# Fitting a helical minibinder to a DUF4440 domain-containing protein

How can a small protein grip a surface where acidic, basic and nonpolar side chains lie side by side? Covering nonpolar groups is favorable, but stripping water from a charge is costly unless a partner takes its place. This site on a DUF4440 domain-containing protein from Pseudomonadota poses that problem to a minibinder of 77 residues and three helices.

Target sequence: MFRIFVACLLTAVLSSAHASTAADTDALKAIIADVASGWERGDGAPFRKHFLDFDGARYIEGGGQNVGLNDLVQRHVEPEKDALEFLKLDFANVQIHFEGGFAWAIADTRIKGKVRKTGNEFDHSGYETFLFSKVGDTWKVVHTHSSSRPYKAVPAPK

Starting binder: MTKEEKKIKALEETLDEHAENPDVALRLIRFYRSDVEFELEYVDPDEKEKIAELKKALKKLDKLAEKYDKKWRKENA

Backbone model:
């Protein structure tokens, strides 16, 4: 009896992990694209849809942070649109890793924008890490961390 | 005023007029600070006046960041 129970548990775990990888990769990439679009539009809906709302959630960029999903949306995502004429955020070379019901992704970033009042433009490249947890049948973002610096388009040496 | 001083003054006015929002302000300040640091990395070492201008801009941006970081901490305490 004990050997049968152990075998059943191992089979179920292996079958679940094997069956989820390809569809889950597509789902995580779709979430990442929707997040980029949310930032570009100043639209909180993609964040409220895809992010897990829990005590202790933190979203970090360049040493700054938002604490909690509502804070991220209402104090950063939505009001930033008023300060910028445009924002363009691209995620590229997305590398995704799975460990059971947890996943992480690392992406290259390119973020460009223009400050509405000053006309100052920025063009930065960098990296972003996304952490995901599977809740039921749905993947949720549980953490993000990014850093960037000015895009190095090659100044010629003097 | 130097070019960098004009840019910082315009940034201050933008932040004061539209964004009593420290999260947006801190991101904009950080990006501009990164641009100044990048320019310092690649400036010709013989351009002494330009180097001094850029270093002065970093000090002003650090003061702005401190102002909005205090505001962020009060509003998120």
């Amino acid at each position: 009896m004990f050997r049968i129970f152990v075998a059943c548990l191992l089979t179920a775990v292996l079958s679940s992990a094997h069956a989820s990888t390809a569809a889950d990769t597509d789902a995580l990439k779709a979430i990442i694209a929707d997040v980029a679009s949310g930032w570009e539009r100043g639209d909180g809906a993609p964040f409220r849809k895809h992010f897990l709302d829990f005590d202790g959630a933190r979203y970090i960029e360049g040493g700054g942070q938002n604490v909690g999903l509502n804070d991220l949306v209402q104090r950063h995502v939505e009001p930033e649109k008023d300060a910028l004429e445009f924002l363009k955020l691209d995620f590229a070379n997305v590398q995704i890793h799975f460990e059971g019901g947890f996943a992480w992704a690392i992406a290259d970033t390119r973020i460009k924008g223009k400050v509405r009042k000053t006309g100052n433009e920025f063009d930065h490249s960098g990296y972003e890490t996304f952490l995901f947890s599977k809740v039921g049948d749905t993947w949720k973002v549980v953490h993000t961390h990014s850093s960037s610096r000015p895009y190095k388009a090659v100044p010629a040496p003097k | 005023m130097t070019k960098e001083e004009k840019k910082i003054k315009a940034l201050e006015e933008t932040l004061d007029e539209h964004a009593e929002n420290p999260d947006v302000a801190l991101r904009l300040i950080r990006f501009y600070r990164s641009d100044v640091e990048f320019e310092l990395e690649y400036v010709d070492p013989d351009e002494k006046e330009k180097i001094a201008e850029l270093k002065k801009a970093l000090k002003k941006l650090d003061k702005l960041a401190e102002k909005y970081d205090k505001k962020w901490r009060k509003e998120n305490a």

Every structure here is computed, and every effect reflects a model's assessment of the interface rather than a measurement. Each step alters the parent, the best design so far, and only improvements are carried forward.

## Step 1: D35T

Problem: Binder D35, in helix 2, hydrogen-bonds to target H124. Is the D35T variant predicted to bind worse than the parent?

Solution: Yes, far worse. The model cannot place the binder reliably. Threonine lacks the carboxylate and suits helices poorly, and either could contribute.

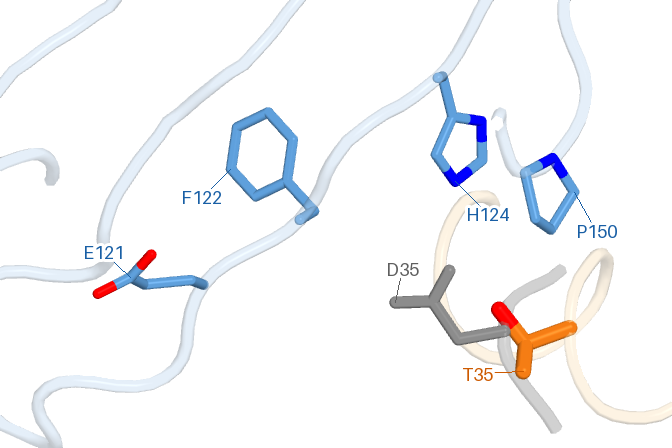
D35T near target F122, H124 and P150, with the old side chain gray, the new one orange and target residues blue. Throughout, dashed lines are the polar contacts of just the one model drawn; the text counts only contacts that most of the models share.

## Step 2: S34A

Problem: Binder S34, in helix 2, grazes target H124 and P150. How would predicted binding shift with S34A?

Solution: It would probably strengthen, and the change is kept. A34 rests against target P150. Its methyl group likely suits that nonpolar ring better than a hydroxyl does, and alanine also favors helices.

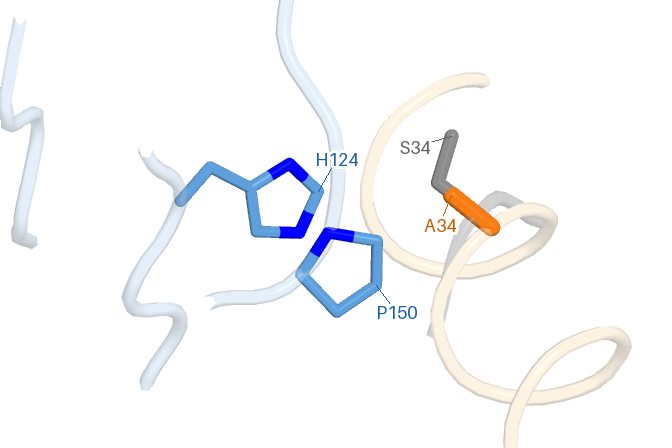
S34A beside target H124 and P150.

## Step 3: F31M

Problem: Binder F31, in helix 2, nestles against target I111, F122 and H124. What does F31M do to predicted affinity?

Solution: It reduces it. M31 keeps those neighbors, though binder R30 loses its packing against target E61. A flexible chain probably fills this partly aromatic patch less well than a flat ring.

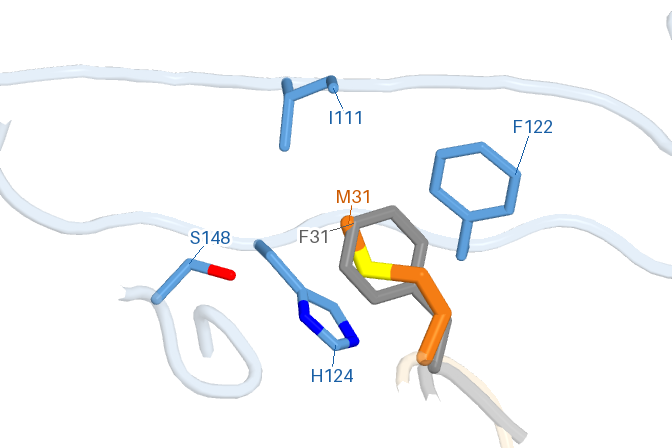
F31M among target I111, F122 and H124.

## Step 4: E13G

Problem: Binder E13, in helix 1, has no lasting contact with the target. Is E13G expected to bind worse than the parent?

Solution: Yes, much worse, and no dependable binding arrangement emerges. Direct contacts do not explain this, but flexible glycine may destabilize the helix.

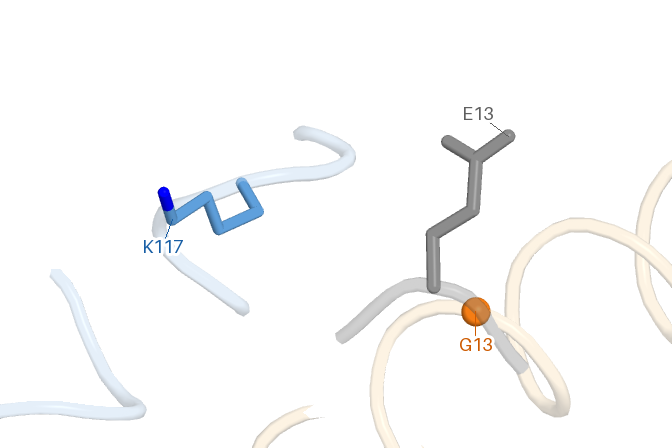
E13G with target K117.

## Step 5: H18L

Problem: Binder H18, late in helix 1, lies against target D82 and A83. How would modelled binding respond to H18L?

Solution: It would likely weaken sharply. The binder's placement becomes uncertain. Branched, nonpolar leucine may be a poor substitute for a polar ring beside an acid.

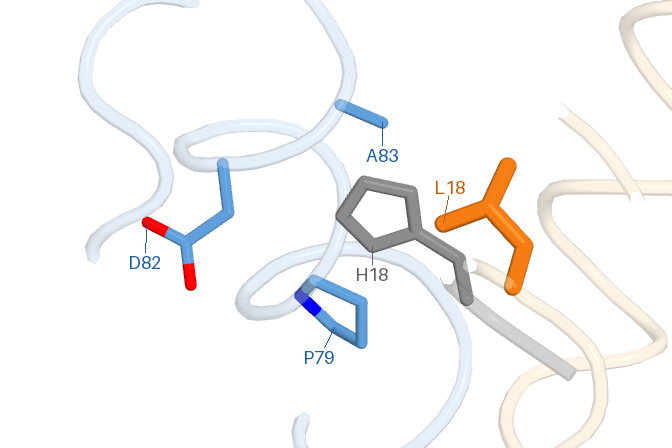
H18L near target P79, D82 and A83.

## Step 6: E20P

Problem: Binder E20, in the loop after helix 1, only brushes target R75. What does E20P do to expected affinity?

Solution: It greatly reduces it, leaving no trustworthy model of the complex. Proline restricts the backbone and removes its amide hydrogen, which may distort the turn between helices.

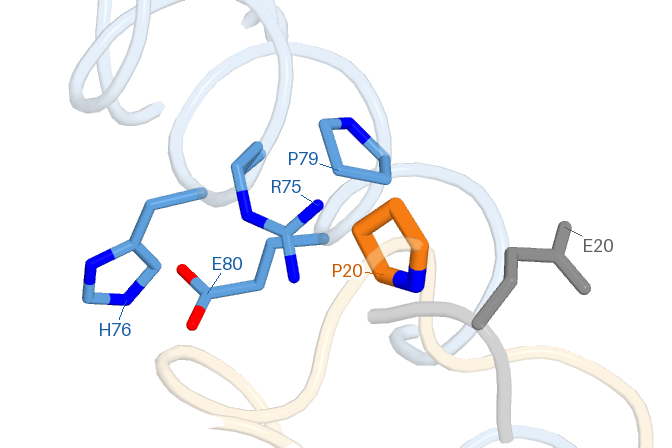
The E20P variant laid onto the parent's pose, near target R75, H76 and P79.

## Step 7: N21W

Problem: Binder N21, in the same loop, touches target P79. Is N21W predicted to bind worse than the parent?

Solution: Yes, it is worse. W21 meets target P79 and D82, while binder L28 and Y42 gain contacts with target V115 and P155, respectively. These gains do not explain the decline, though the bulky ring may strain the loop.

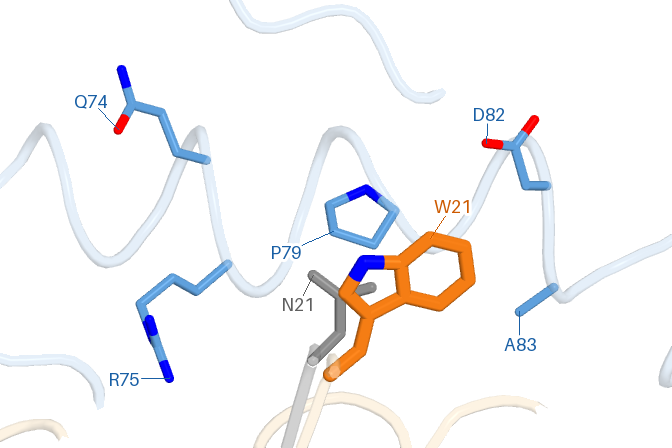
N21W near target R75, P79 and D82.

## Step 8: E17D and L28V

Problem: Binder E17, in helix 1, forms a salt bridge with target K117. Binder L28, in helix 2, skims target A83, L84 and V115. How would predicted binding shift with E17D and L28V together?

Solution: It would likely weaken greatly, and the model finds no convincing placement. Both side chains shorten and may fall short of their partners, but their effects cannot be separated.

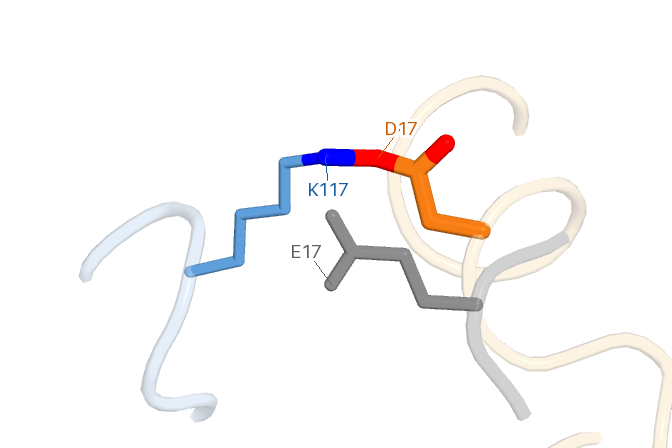
E17D beside target K117.

## Step 9: H18Y

Problem: Binder H18 contacts target D82 and A83. What does H18Y do to computed affinity?

Solution: It lowers it. Y18 touches target A83 and hydrogen-bonds to the backbone of target D82. However, binder R30 loses packing against target E61 and G62, and binder W72 loses its hydrogen bond to the target Q65 backbone. The longer side chain may nudge the whole binder.

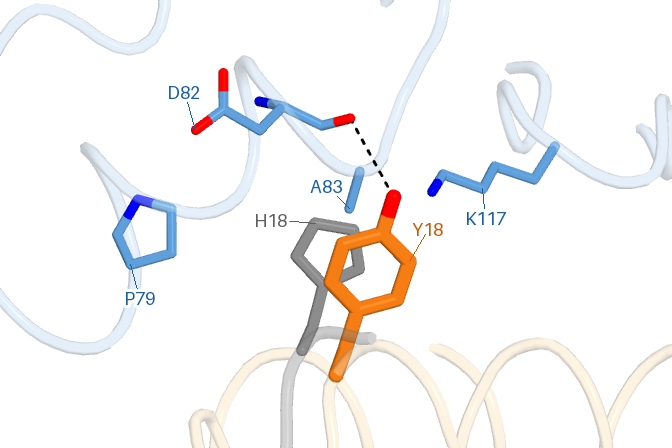
H18Y near target D82, A83 and K117.

## Step 10: H18F

Problem: Binder H18 offers ring nitrogens beside target D82 and A83. Is H18F predicted to bind worse than the parent?

Solution: Yes, it is worse. F18 keeps both contacts, but binder D23 loses its salt bridge to target R75. Both aromatic replacements cost less than leucine, suggesting that a flat ring helps and that histidine's size or polarity helps further.

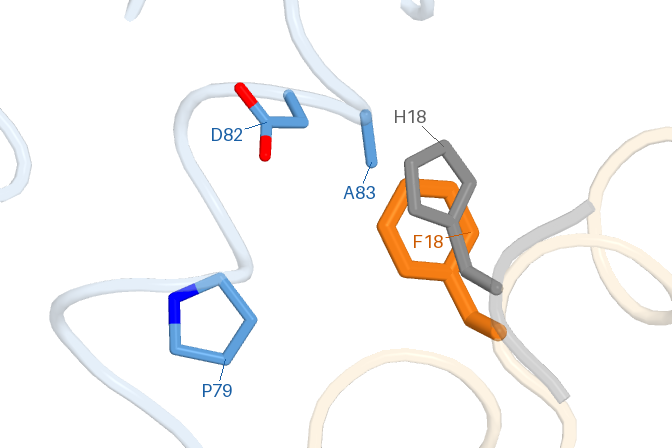
H18F near target P79, D82 and A83.

## Step 11: R27G

Problem: Binder R27, in helix 2, lies against target W39 and forms salt bridges with target E61 and E80. How would modelled binding shift with R27G?

Solution: It would likely weaken drastically. G27 has no stable partner, binder V24 loses target H76, and binder R30 loses target E61. Arginine probably anchors this region by pairing with both acids, and glycine may also loosen the helix.

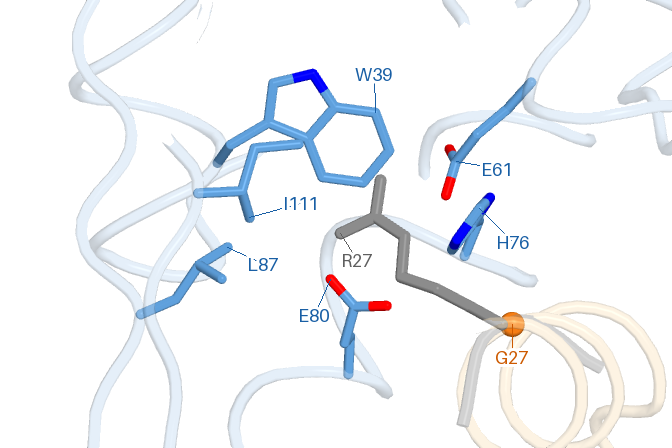
R27G among target W39, E61, H76 and E80.

## Step 12: F31Y

Problem: Binder F31 sits against target I111, F122 and H124. What does F31Y do to predicted affinity?

Solution: It reduces it. Y31 retains the packing and adds a hydrogen bond to target E61, which may not repay the cost of taking the hydroxyl out of water.

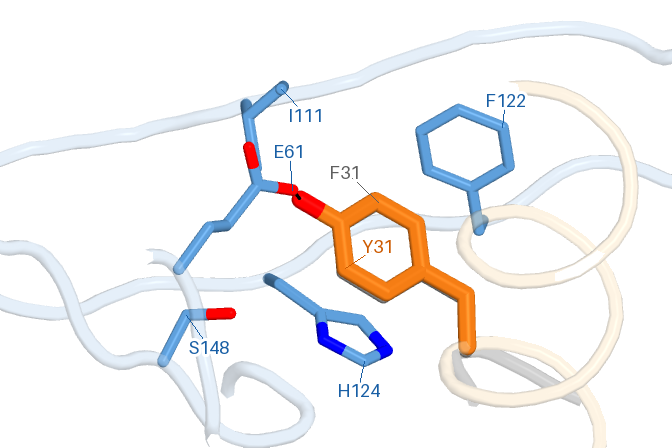
F31Y among target E61, I111, F122 and H124.

## Step 13: N76H

Problem: Binder N76, in helix 3, lightly touches target D71 and R75. Is N76H expected to bind worse than the parent?

Solution: No, it is better, and it joins S34A in the parent. Binder H76 rests on target V67 and D71 and hydrogen-bonds to the latter. Its ring plausibly supplies both a packing surface and a donor for the acid.

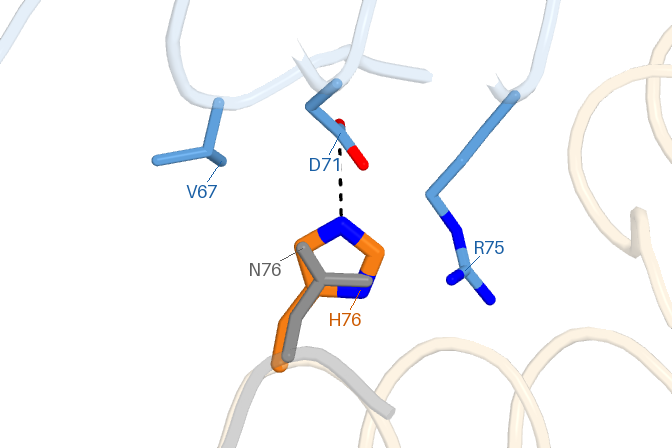
N76H near target V67, D71 and R75.

## Step 14: N21M

Problem: Binder N21 still touches target P79. How would predicted binding shift with N21M?

Solution: It would likely weaken. M21 reaches target R75 as well as P79, and binder R27 gains a hydrogen bond to target H76. The contacts leave the loss unexplained, though methionine may support the turn less well than asparagine.

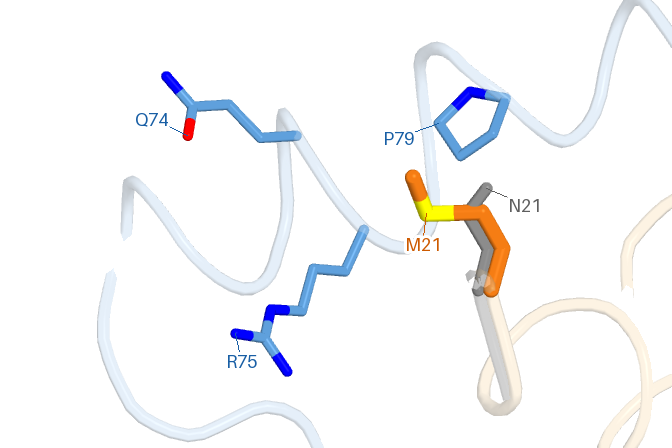
N21M near target Q74, R75 and P79.

## Step 15: E17K

Problem: Binder E17 packs and pairs with target K117. What does E17K do to modelled affinity?

Solution: It reduces it severely. K17 holds no consistent target contact. Reversing the charge probably turns attraction into repulsion. Step 8 hints that length matters too, although L28V clouds that comparison.

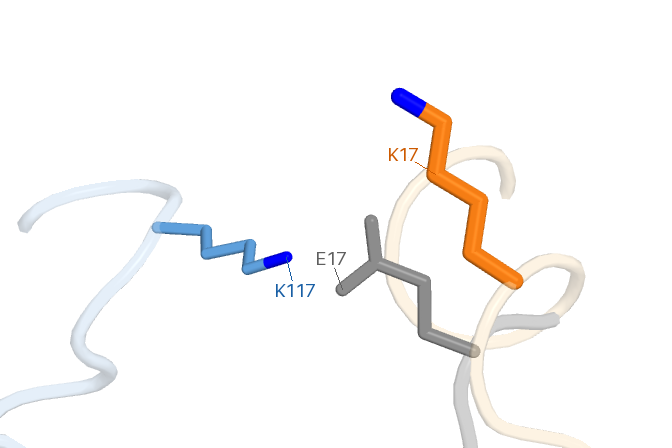
E17K beside target K117.

## Step 16: L11K

Problem: Binder L11, in helix 1, makes glancing contact with target T118. Is L11K predicted to bind worse than the parent?

Solution: Yes, far worse. The binder docks differently, with K11 forming a salt bridge to target D26. Leucine may help hold the binder's helices together, a role poorly suited to a charge.

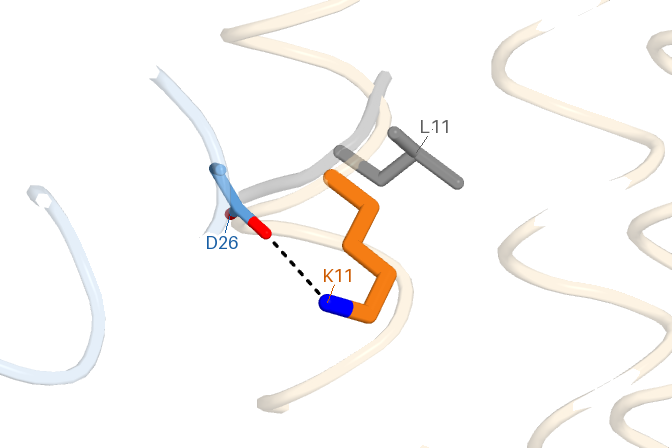
L11K near target D26, with the parent laid onto the new pose.

## Step 17: T14L and N21Y

Problem: Binder T14, in helix 1, grazes target V115, K117 and T118, while binder N21 touches target P79. What do T14L and N21Y together do to predicted affinity?

Solution: They raise it, and both are kept. L14 lies against target R116, and Y21 against target R75 and P79. Binder L11 settles onto target T118, and binder R27 hydrogen-bonds to target H76. Both new residues may benefit from packing along arginine side chains, but neither earns sole credit. N21M makes contacts like tyrosine's and still loses ground.

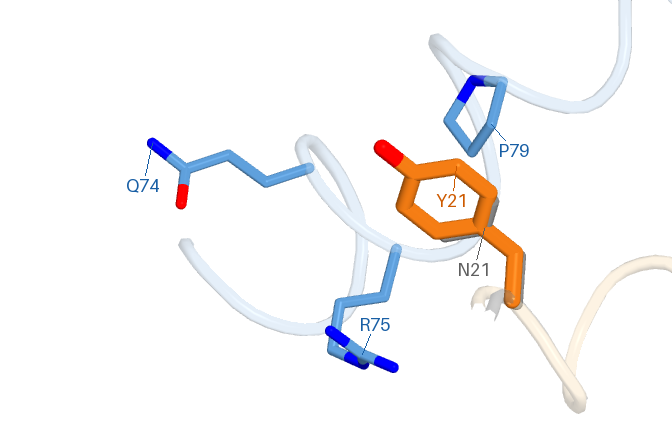
N21Y near target Q74, R75 and P79.

## What this target wants

The best design carries T14L, N21Y, S34A and N76H. It is predicted to bind far better than the start, with a confidently modelled interface.

Final binder: MTKEEKKIKALEELLDEHAEYPDVALRLIRFYRADVEFELEYVDPDEKEKIAELKKALKKLDKLAEKYDKKWRKEHA

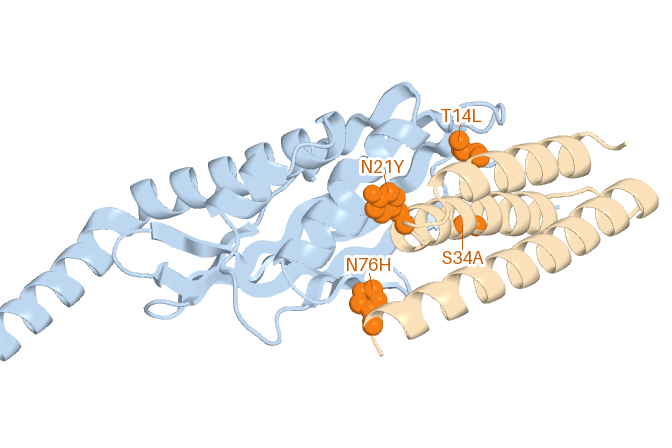
The final complex, with the target pale blue, the binder pale orange and the changed side chains as orange spheres.

Along binder helix 2, the predictions favor arginine at 27 for target E61 and E80, phenylalanine at 31 for the patch around target F122, alanine at 34 against target P150, and aspartate at 35 for target H124.

On the flanks, they favor glutamate at binder position 17 for target K117, and histidines at 18 and 76 beside target D82 and D71, respectively. Binder L14 and Y21 are supported only as a pair.

They disfavor glycine at binder positions 13 and 27, proline at 20, lysine at 11 or 17, and tryptophan or methionine at 21. Extra contacts alone do not assure better predicted binding, and residues that scarcely meet the target can still matter, probably by maintaining the binder's shape.